# Substitutions in a minibinder against Immunity protein 50

The target was Immunity protein 50 of a polymorphic toxin system from Eubacteriales, possibly a single domain of it.

Target sequence: MASLNGITVKGLKSIDGPEGIVWAGELYLNDVMIGVWFNDYYDGPDHFELLPGYDERKLRAEIGEKYSEWDFIPEEIFMGRLVDLTIEEQLFCKVIGNSGRLLLSISDGYHGIHIELPKEYEKLTDEEILKKDARLIQVSSRSLRPESGEITHEIKIYRNAEEFCVGSPIMLEAIREG

Starting design, a 67-residue minibinder: MKRIVPIELGEAQEFIADGRRVFVIVFENDDGEMIFEVRVENDDGEIELLDQTVVDPEMKFYLAKRN

Predicted complex (target, then binder):
């Protein structure tokens, strides 16, 4: 199950809203349901509606500690990344994982180029793959940043489903009311 | 968030990045090489080549885009 700092989202759904797509899902921390999350219908701040016993402000603070003071609305960046991990794991496990192949992902949080690699790649290290396909990565990166040419994206090679579990878990005790 | 679609051989996929319409395509050239190619719409509305490379024909490409 894809996770970011021990948080997973289940039952992920979307609807079209007046300001764009509105996402919603059930939140779990370390396999314990803690509440729900959803985008604001009118593009206001995201909503975290936690179950009794959990503190929304503490959850936002724990997430915020993973980001710098320069990041606007870190919990929204966080949820965007968590949803991306969840969808990428679904691609890996349901489509690519049946082939036994590796997934190379070049993404910037908005768009991504994902490449199911040939079977022979499973014996290569990440470093060897990045060197071998450096041109492909460069071309893929340019598609995401056609104006600036800057490379401000993540490059990931996924070999198994456990690699979609990212970051050290937030402790459940850290978000309890009290 | 993201929608993931396959980039089928010979079928361009389109998205918006940095305020530009971007097109990605995988095709086989006249020499039998498989090409991953990126095109962009310029200020005059014309589609021009941004970059391309030869790729392994056993690679399968997917575009994740935010609508």
């Amino acid at each position: 199950m894809a996770s970011l700092n021990g948080i997973t989202v289940k039952g992920l759904k979307s609807i079209d809203g007046p300001e764009g797509i509105v996402w919603a899902g059930e939140l779990y921390l370390n396999d314990v349901m803690i509440g729900v999350w959803f985008n604001d219908y009118y593009d206001g701040p995201d909503h975290f509606e936690l179950l009794p016993g959990y503190d929304e402000r503490k959850l936002r603070a724990e997430i915020g500690e993973k980001y710098s003071e320069w990041d606007f609305i870190p919990e929204e960046i966080f949820m965007g990344r968590l949803v991306d991990l969840t969808i990428e794991e679904q691609l890996f496990c349901k489509v690519i994982g049946n082939s036994g192949r590796l997934l190379l992902s070049i993404s910037d949080g908005y768009h991504g180029i994902h490449i199911e690699l040939p079977k022979e790649y499973e014996k290569l290290t990440d470093e060897e793959i990045l060197k071998k396909d450096a041109r492909l990565i460069q071309v893929s990166s340019r598609s995401l940043r056609p104006e600036s040419g800057e490379i401000t994206h993540e490059i990931k090679i996924y070999r198994n489903a456990e690699e979609f579990c990212v970051g050290s878990p937030i402790m459940l005790e850290a978000i309890r009311e009290g | 968030m993201k929608r993931i679609v396959p980039i089928e051989l010979g079928e361009a996929q389109e998205f918006i990045a940095d305020g530009r319409r971007v097109f990605v395509i995988v095709f086989e050239n006249d020499d039998g090489e498989m090409i991953f190619e990126v095109r962009v719409e310029n200020d005059d509305g014309e589609i021009e080549l941004l970059d391309q490379t030869v790729v392994d024909p056993e690679m399968k490409f997917y575009l994740a885009k935010r609508n």

All structures, and the effect of every sequence change, were inferred by computation rather than measured.

The binder's last strand paired with the target's strand from G112 to E116. Binder F36, M59 and F61 lay against a hydrophobic patch around target L136, while binder D51 formed salt bridges with target R135 and R142. The binder's two ends sat near target Y110. Each round made one substitution in the parent, the best design up to that point.

## Round 1: V40I

Binder V40, in the fourth strand, rested against target P146. Lengthening it to isoleucine left computed binding about the same, and the valine was kept. I40 only grazed the proline, so the extra carbon apparently found nothing useful to fill.

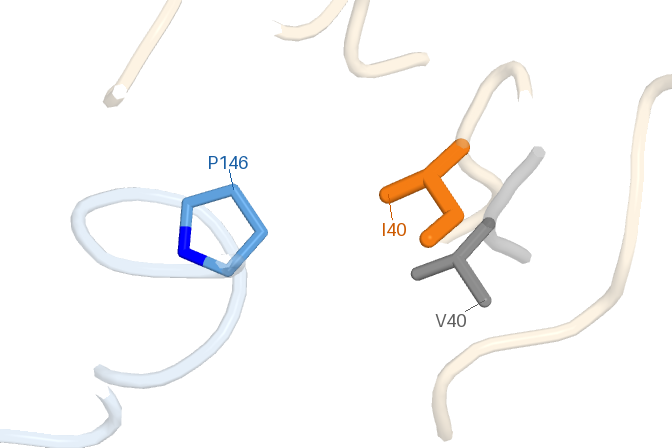
V40I beside target P146, with the old side chain in gray, the new one in orange and target residues in blue. The close-ups each come from a single predicted structure, whose polar contacts are dashed; the discussion ignores those that don't recur across predictions.

## Round 2: R66H

Binder R66, in the C-terminal loop, lay against target Y110 and hydrogen-bonded to the backbone of G109 and Y110. Histidine was predicted to bind about as tightly and was not adopted. H66 lost those bonds and merely brushed target I21, Y110 and H111, suggesting that this tail contributed little.

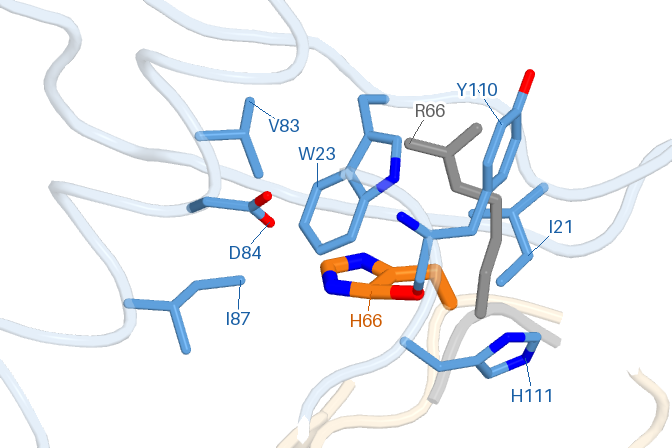
R66H among target residues including I21, Y110 and H111.

## Round 3: R20I

In the binder's third strand, R20 touched target P146 and formed a salt bridge with E147. Swapping in isoleucine had no clear effect on predicted affinity, so the parent stood. I20 still touched both residues without the charge pair. Salt bridges open to water often add little, which may have applied here.

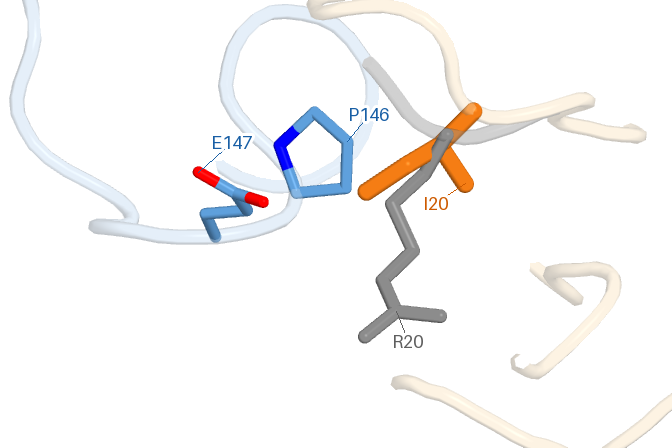
R20I next to target P146 and E147.

## Round 4: R66Q

Glutamine next replaced binder R66, with its hold on target G109 and Y110. Computed binding held steady, and arginine stayed. Q66 made only faint contact with target Y110 and H111, another sign that the original hydrogen bonds were dispensable.

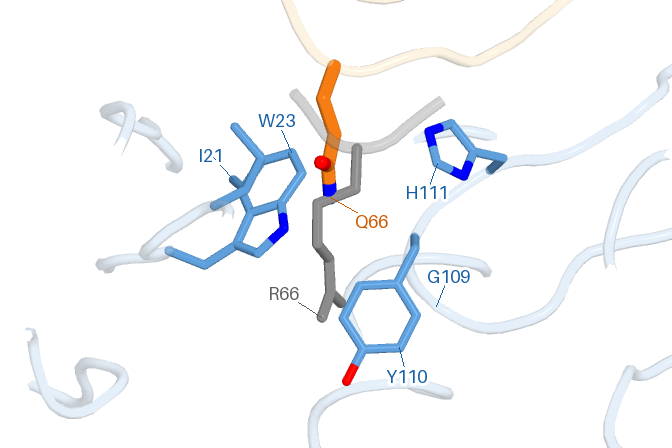
R66Q near target G109, Y110 and H111.

## Round 5: K2R

Binder K2, in the N-terminal loop, formed a salt bridge with target D84 and leaned on G109, Y110 and H111. Arginine was expected to leave affinity essentially unchanged and was not retained. R2 kept the bridge and the Y110 contact and hydrogen-bonded to target S107. One long, positive side chain seemed to stand in for the other.

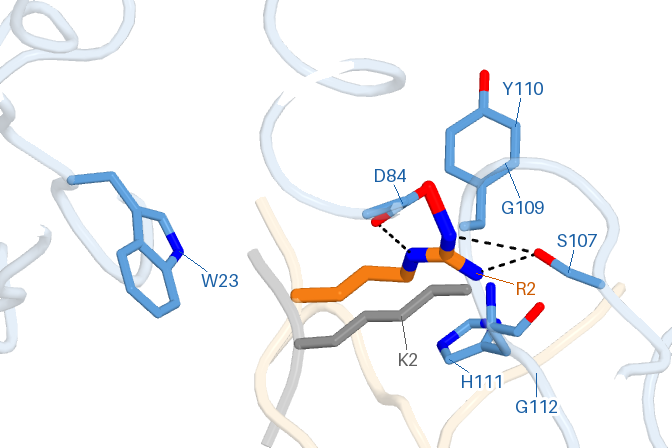
R2 in place of K2, near target D84, S107 and Y110.

## Round 6: Y62Q

Binder Y62, in the last strand, covered target L91, V95 and H114 and shared a backbone hydrogen bond with H114. With glutamine there, predicted binding scarcely moved, and tyrosine was kept. Q62 preserved the backbone bond and the L91 contact, which may have been enough without the ring.

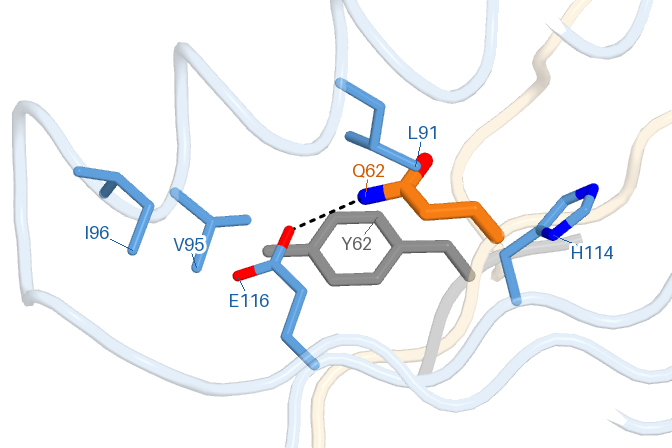
Y62Q facing target L91, V95 and H114.

## Round 7: L63I

Its neighbor, binder L63, only skimmed target G112 and I113. The isoleucine variant was predicted to bind much like the parent and was set aside. I63 settled against target I113, but binder F36 lost contact with target S140, so the small shifts may have canceled.

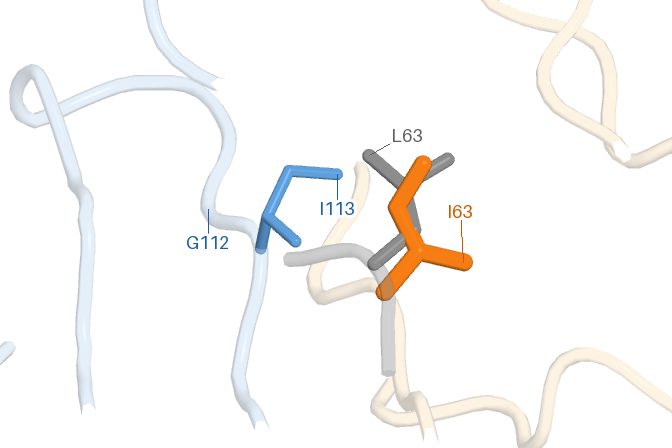
L63I alongside target G112 and I113.

## Round 8: L50M

Binder L50, in the fifth strand, sat against target R142 and P146. Methionine made no appreciable difference to computed binding, and leucine remained. M50 reached the same partners, as might be expected of a similarly sized hydrophobic residue.

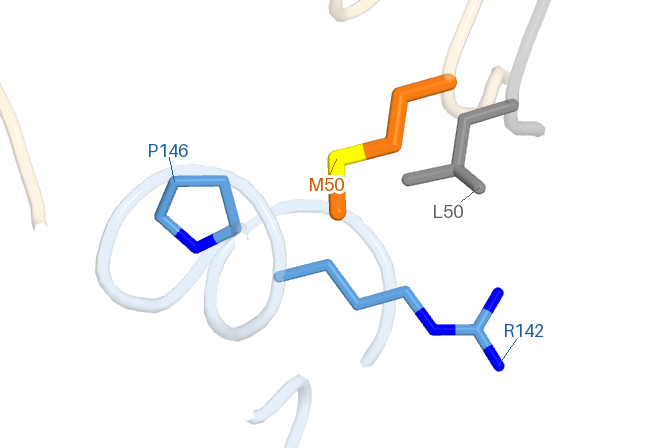
L50M against target R142 and P146.

## Round 9: K60E

Binder K60 lay against target E116 in the paired strands, joined to it by a backbone hydrogen bond. Reversing the charge with glutamate left expected affinity level, and the parent was unchanged. E60 put a negative charge near target E116 but kept the backbone bond, probably the more important interaction.

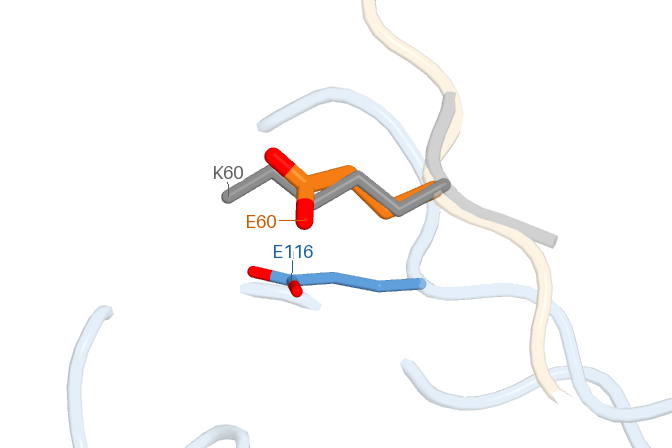
K60E opposite target E116.

## Round 10: M59F

From the loop before the last strand, binder M59 reached target I115, P118 and L136. Phenylalanine was predicted neither to boost nor to diminish binding and was not carried forward. The ring added target L117, Y121 and D133, while binder V55 and D56 lost touch with target L136 and P118, respectively. The extra bulk seemed to trade some contacts for others.

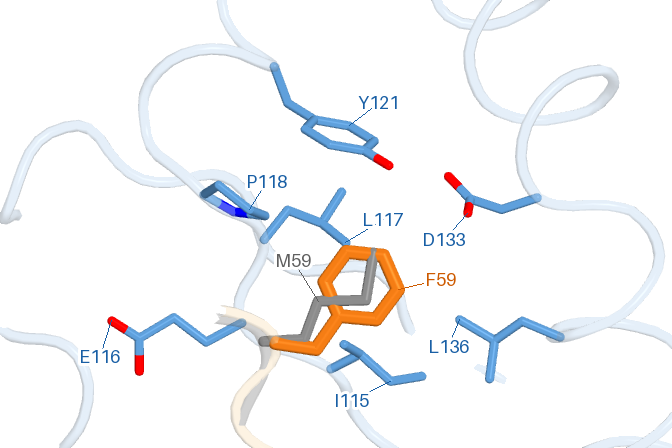
M59F among target I115, L117, P118, Y121, D133 and L136.

## Round 11: R66F

Binder R66, still bonded to target G109 and Y110, was changed to phenylalanine. Computed binding stayed where it was, so arginine was retained. F66 lay against target I21, W23 and Y110 without the hydrogen bonds. Positive, polar and aromatic residues had now performed alike at this apparently permissive position.

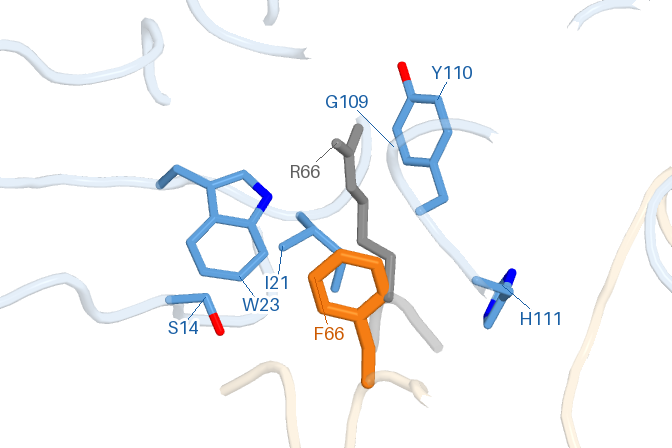
R66F near target I21, W23 and Y110.

## Round 12: Q52R

Binder Q52, in the fifth strand, hydrogen-bonded through its backbone to target R135. An arginine here gave about the same predicted affinity and was passed over. R52 made the same bond, which likely did not depend on the side chain.

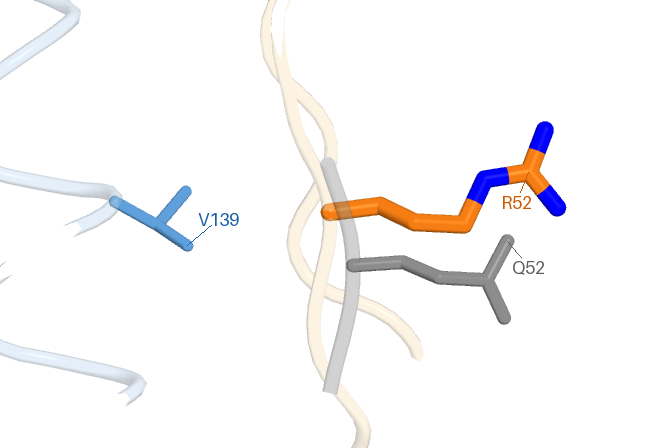
Q52R with target V139 nearby.

## Round 13: A64G

Binder A64, near the end of the last strand, pressed against target G112 and shared a backbone hydrogen bond with it. Trimming it to glycine was expected to enhance affinity, and this design became the parent. G64 kept the bond without the packing contact. Binder R66 gained contact with target G109, while binder E58 lost a bond to target R101. Removing the methyl group may have eased crowding between the strands or let the backbone adjust.

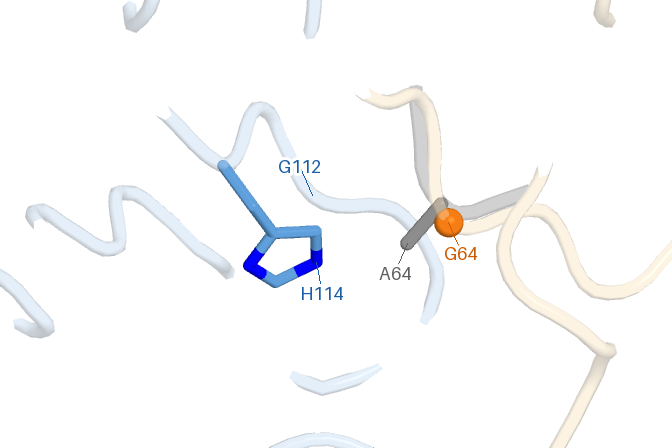
A64G across from target G112 and H114.

## Round 14: M1G

In the new parent, binder M1 rested on target W23 and was replaced with glycine. Computed binding went up, and M1G was carried forward alongside A64G. G1 only brushed target I21, W23, G80, V83 and D84. Binder K2, however, regained the packing and salt bridge with target D84 that this parent had lacked, and added a hydrogen bond from its backbone. A smaller, more flexible terminus probably let the lysine settle into place.

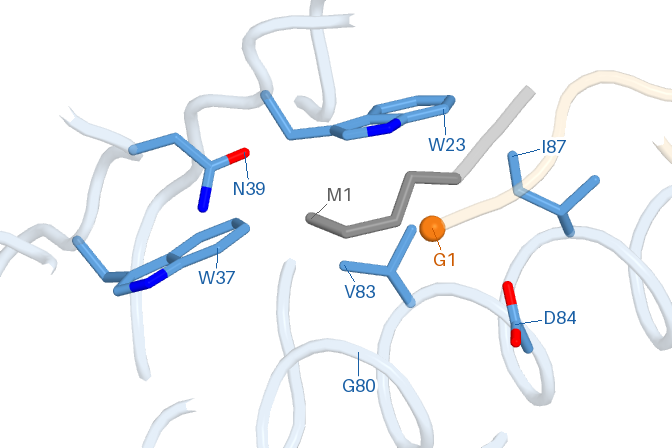
M1G near target W23, G80, V83 and D84.

## Round 15: G64Q

Binder G64, linked to target G112 through its backbone alone, was exchanged for glutamine. The variant was predicted to bind more weakly, so glycine stayed. Q64 kept the backbone bond, touched target H111, G112 and H114, and hydrogen-bonded to D84 and H114. Meanwhile binder K2 lost its hold on target D84. The glutamine appeared to compete for that aspartate, and its new contacts did not make up the cost.

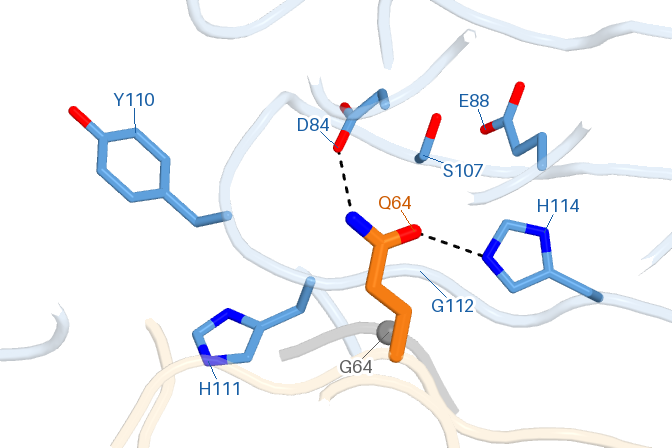
G64Q among target residues including D84, H111, G112 and H114.

## Round 16: G64A

Binder G64, with its backbone bond to target G112, was returned to alanine, this time with G1 present. The substitution was expected to reduce affinity sharply and was rejected. A64 again pressed on target G112. Binder K2 lost hydrogen bonds to target D84 and D108, and binder R3 lost one to target S14.

Even a methyl group here seemed to unsettle the binder's N-terminus. Size alone could not explain the results, since the larger glutamine cost less, perhaps because its hydrogen bonds partly compensated.

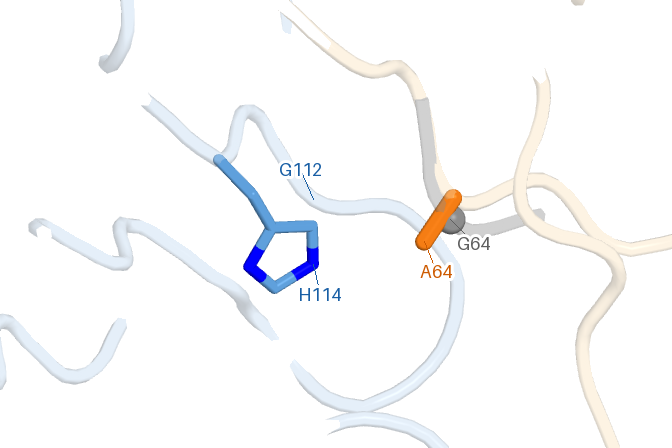
G64A beside target G112 and H114.

## Round 17: K2H

Binder K2 now held target D84 by a salt bridge and a backbone hydrogen bond, bonded to the backbone of D108, and lay against Y110 and H111. Histidine was predicted to diminish binding, and lysine was kept. H2 touched target W23 and I87 instead, and binder R3 lost its links to target S14, D16 and I21. Shorter and mostly uncharged, histidine presumably could not anchor the terminus at D84 as lysine did, or as arginine had in the starting design.

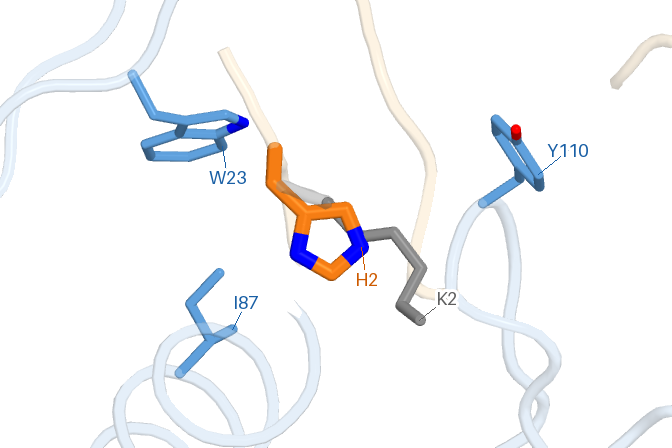
K2H near target W23, I87 and Y110, with the old binder laid onto the new pose.

## The final design

The best design was the one from round 14, carrying M1G and A64G. It was predicted to bind far more tightly than the starting design, with a confidently modelled interface.

Final sequence: GKRIVPIELGEAQEFIADGRRVFVIVFENDDGEMIFEVRVENDDGEIELLDQTVVDPEMKFYLGKRN

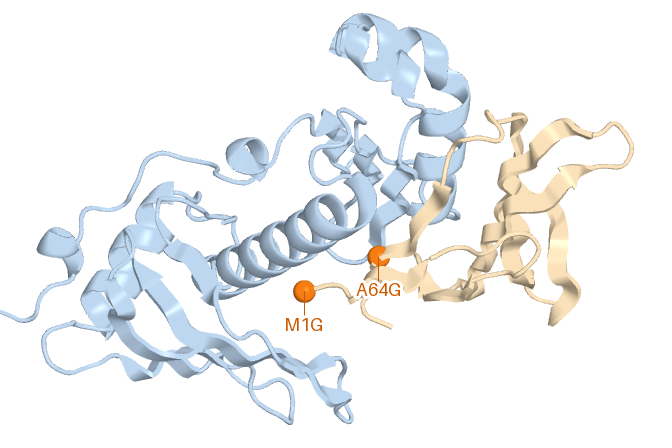
The final complex, with the target in pale blue, the binder in pale orange and the positions that differ from the start as orange spheres.

## What the target wants from a binder

The predictions favored a binder strand paired with target G112, H114 and E116, with glycine at binder position 64. They also favored glycine over methionine at position 1, followed by a long, positive side chain at position 2 to meet target D84. In the final model, binder R3 extended this anchor with a salt bridge to target D16.

The modelled interface also rested on hydrophobic residues: binder F36, M59 and F61 around target L136, I4 against target I87 and L91, and V22 and L50 against target P146. Acidic binder D51 met target R135 and R142. Of these binder positions, only 50 and 59 were varied, and both accepted another hydrophobic residue, so the importance of the rest was inferred from structure alone.

Binder positions 20, 40, 52, 60, 62, 63 and 66 tolerated the substitutions tried, without predicted gain. The choices to avoid were alanine or glutamine at position 64 and histidine at position 2. Overall, the predictions favored leaving room for the binder's N-terminus to engage target D84 over adding bulk for more contacts.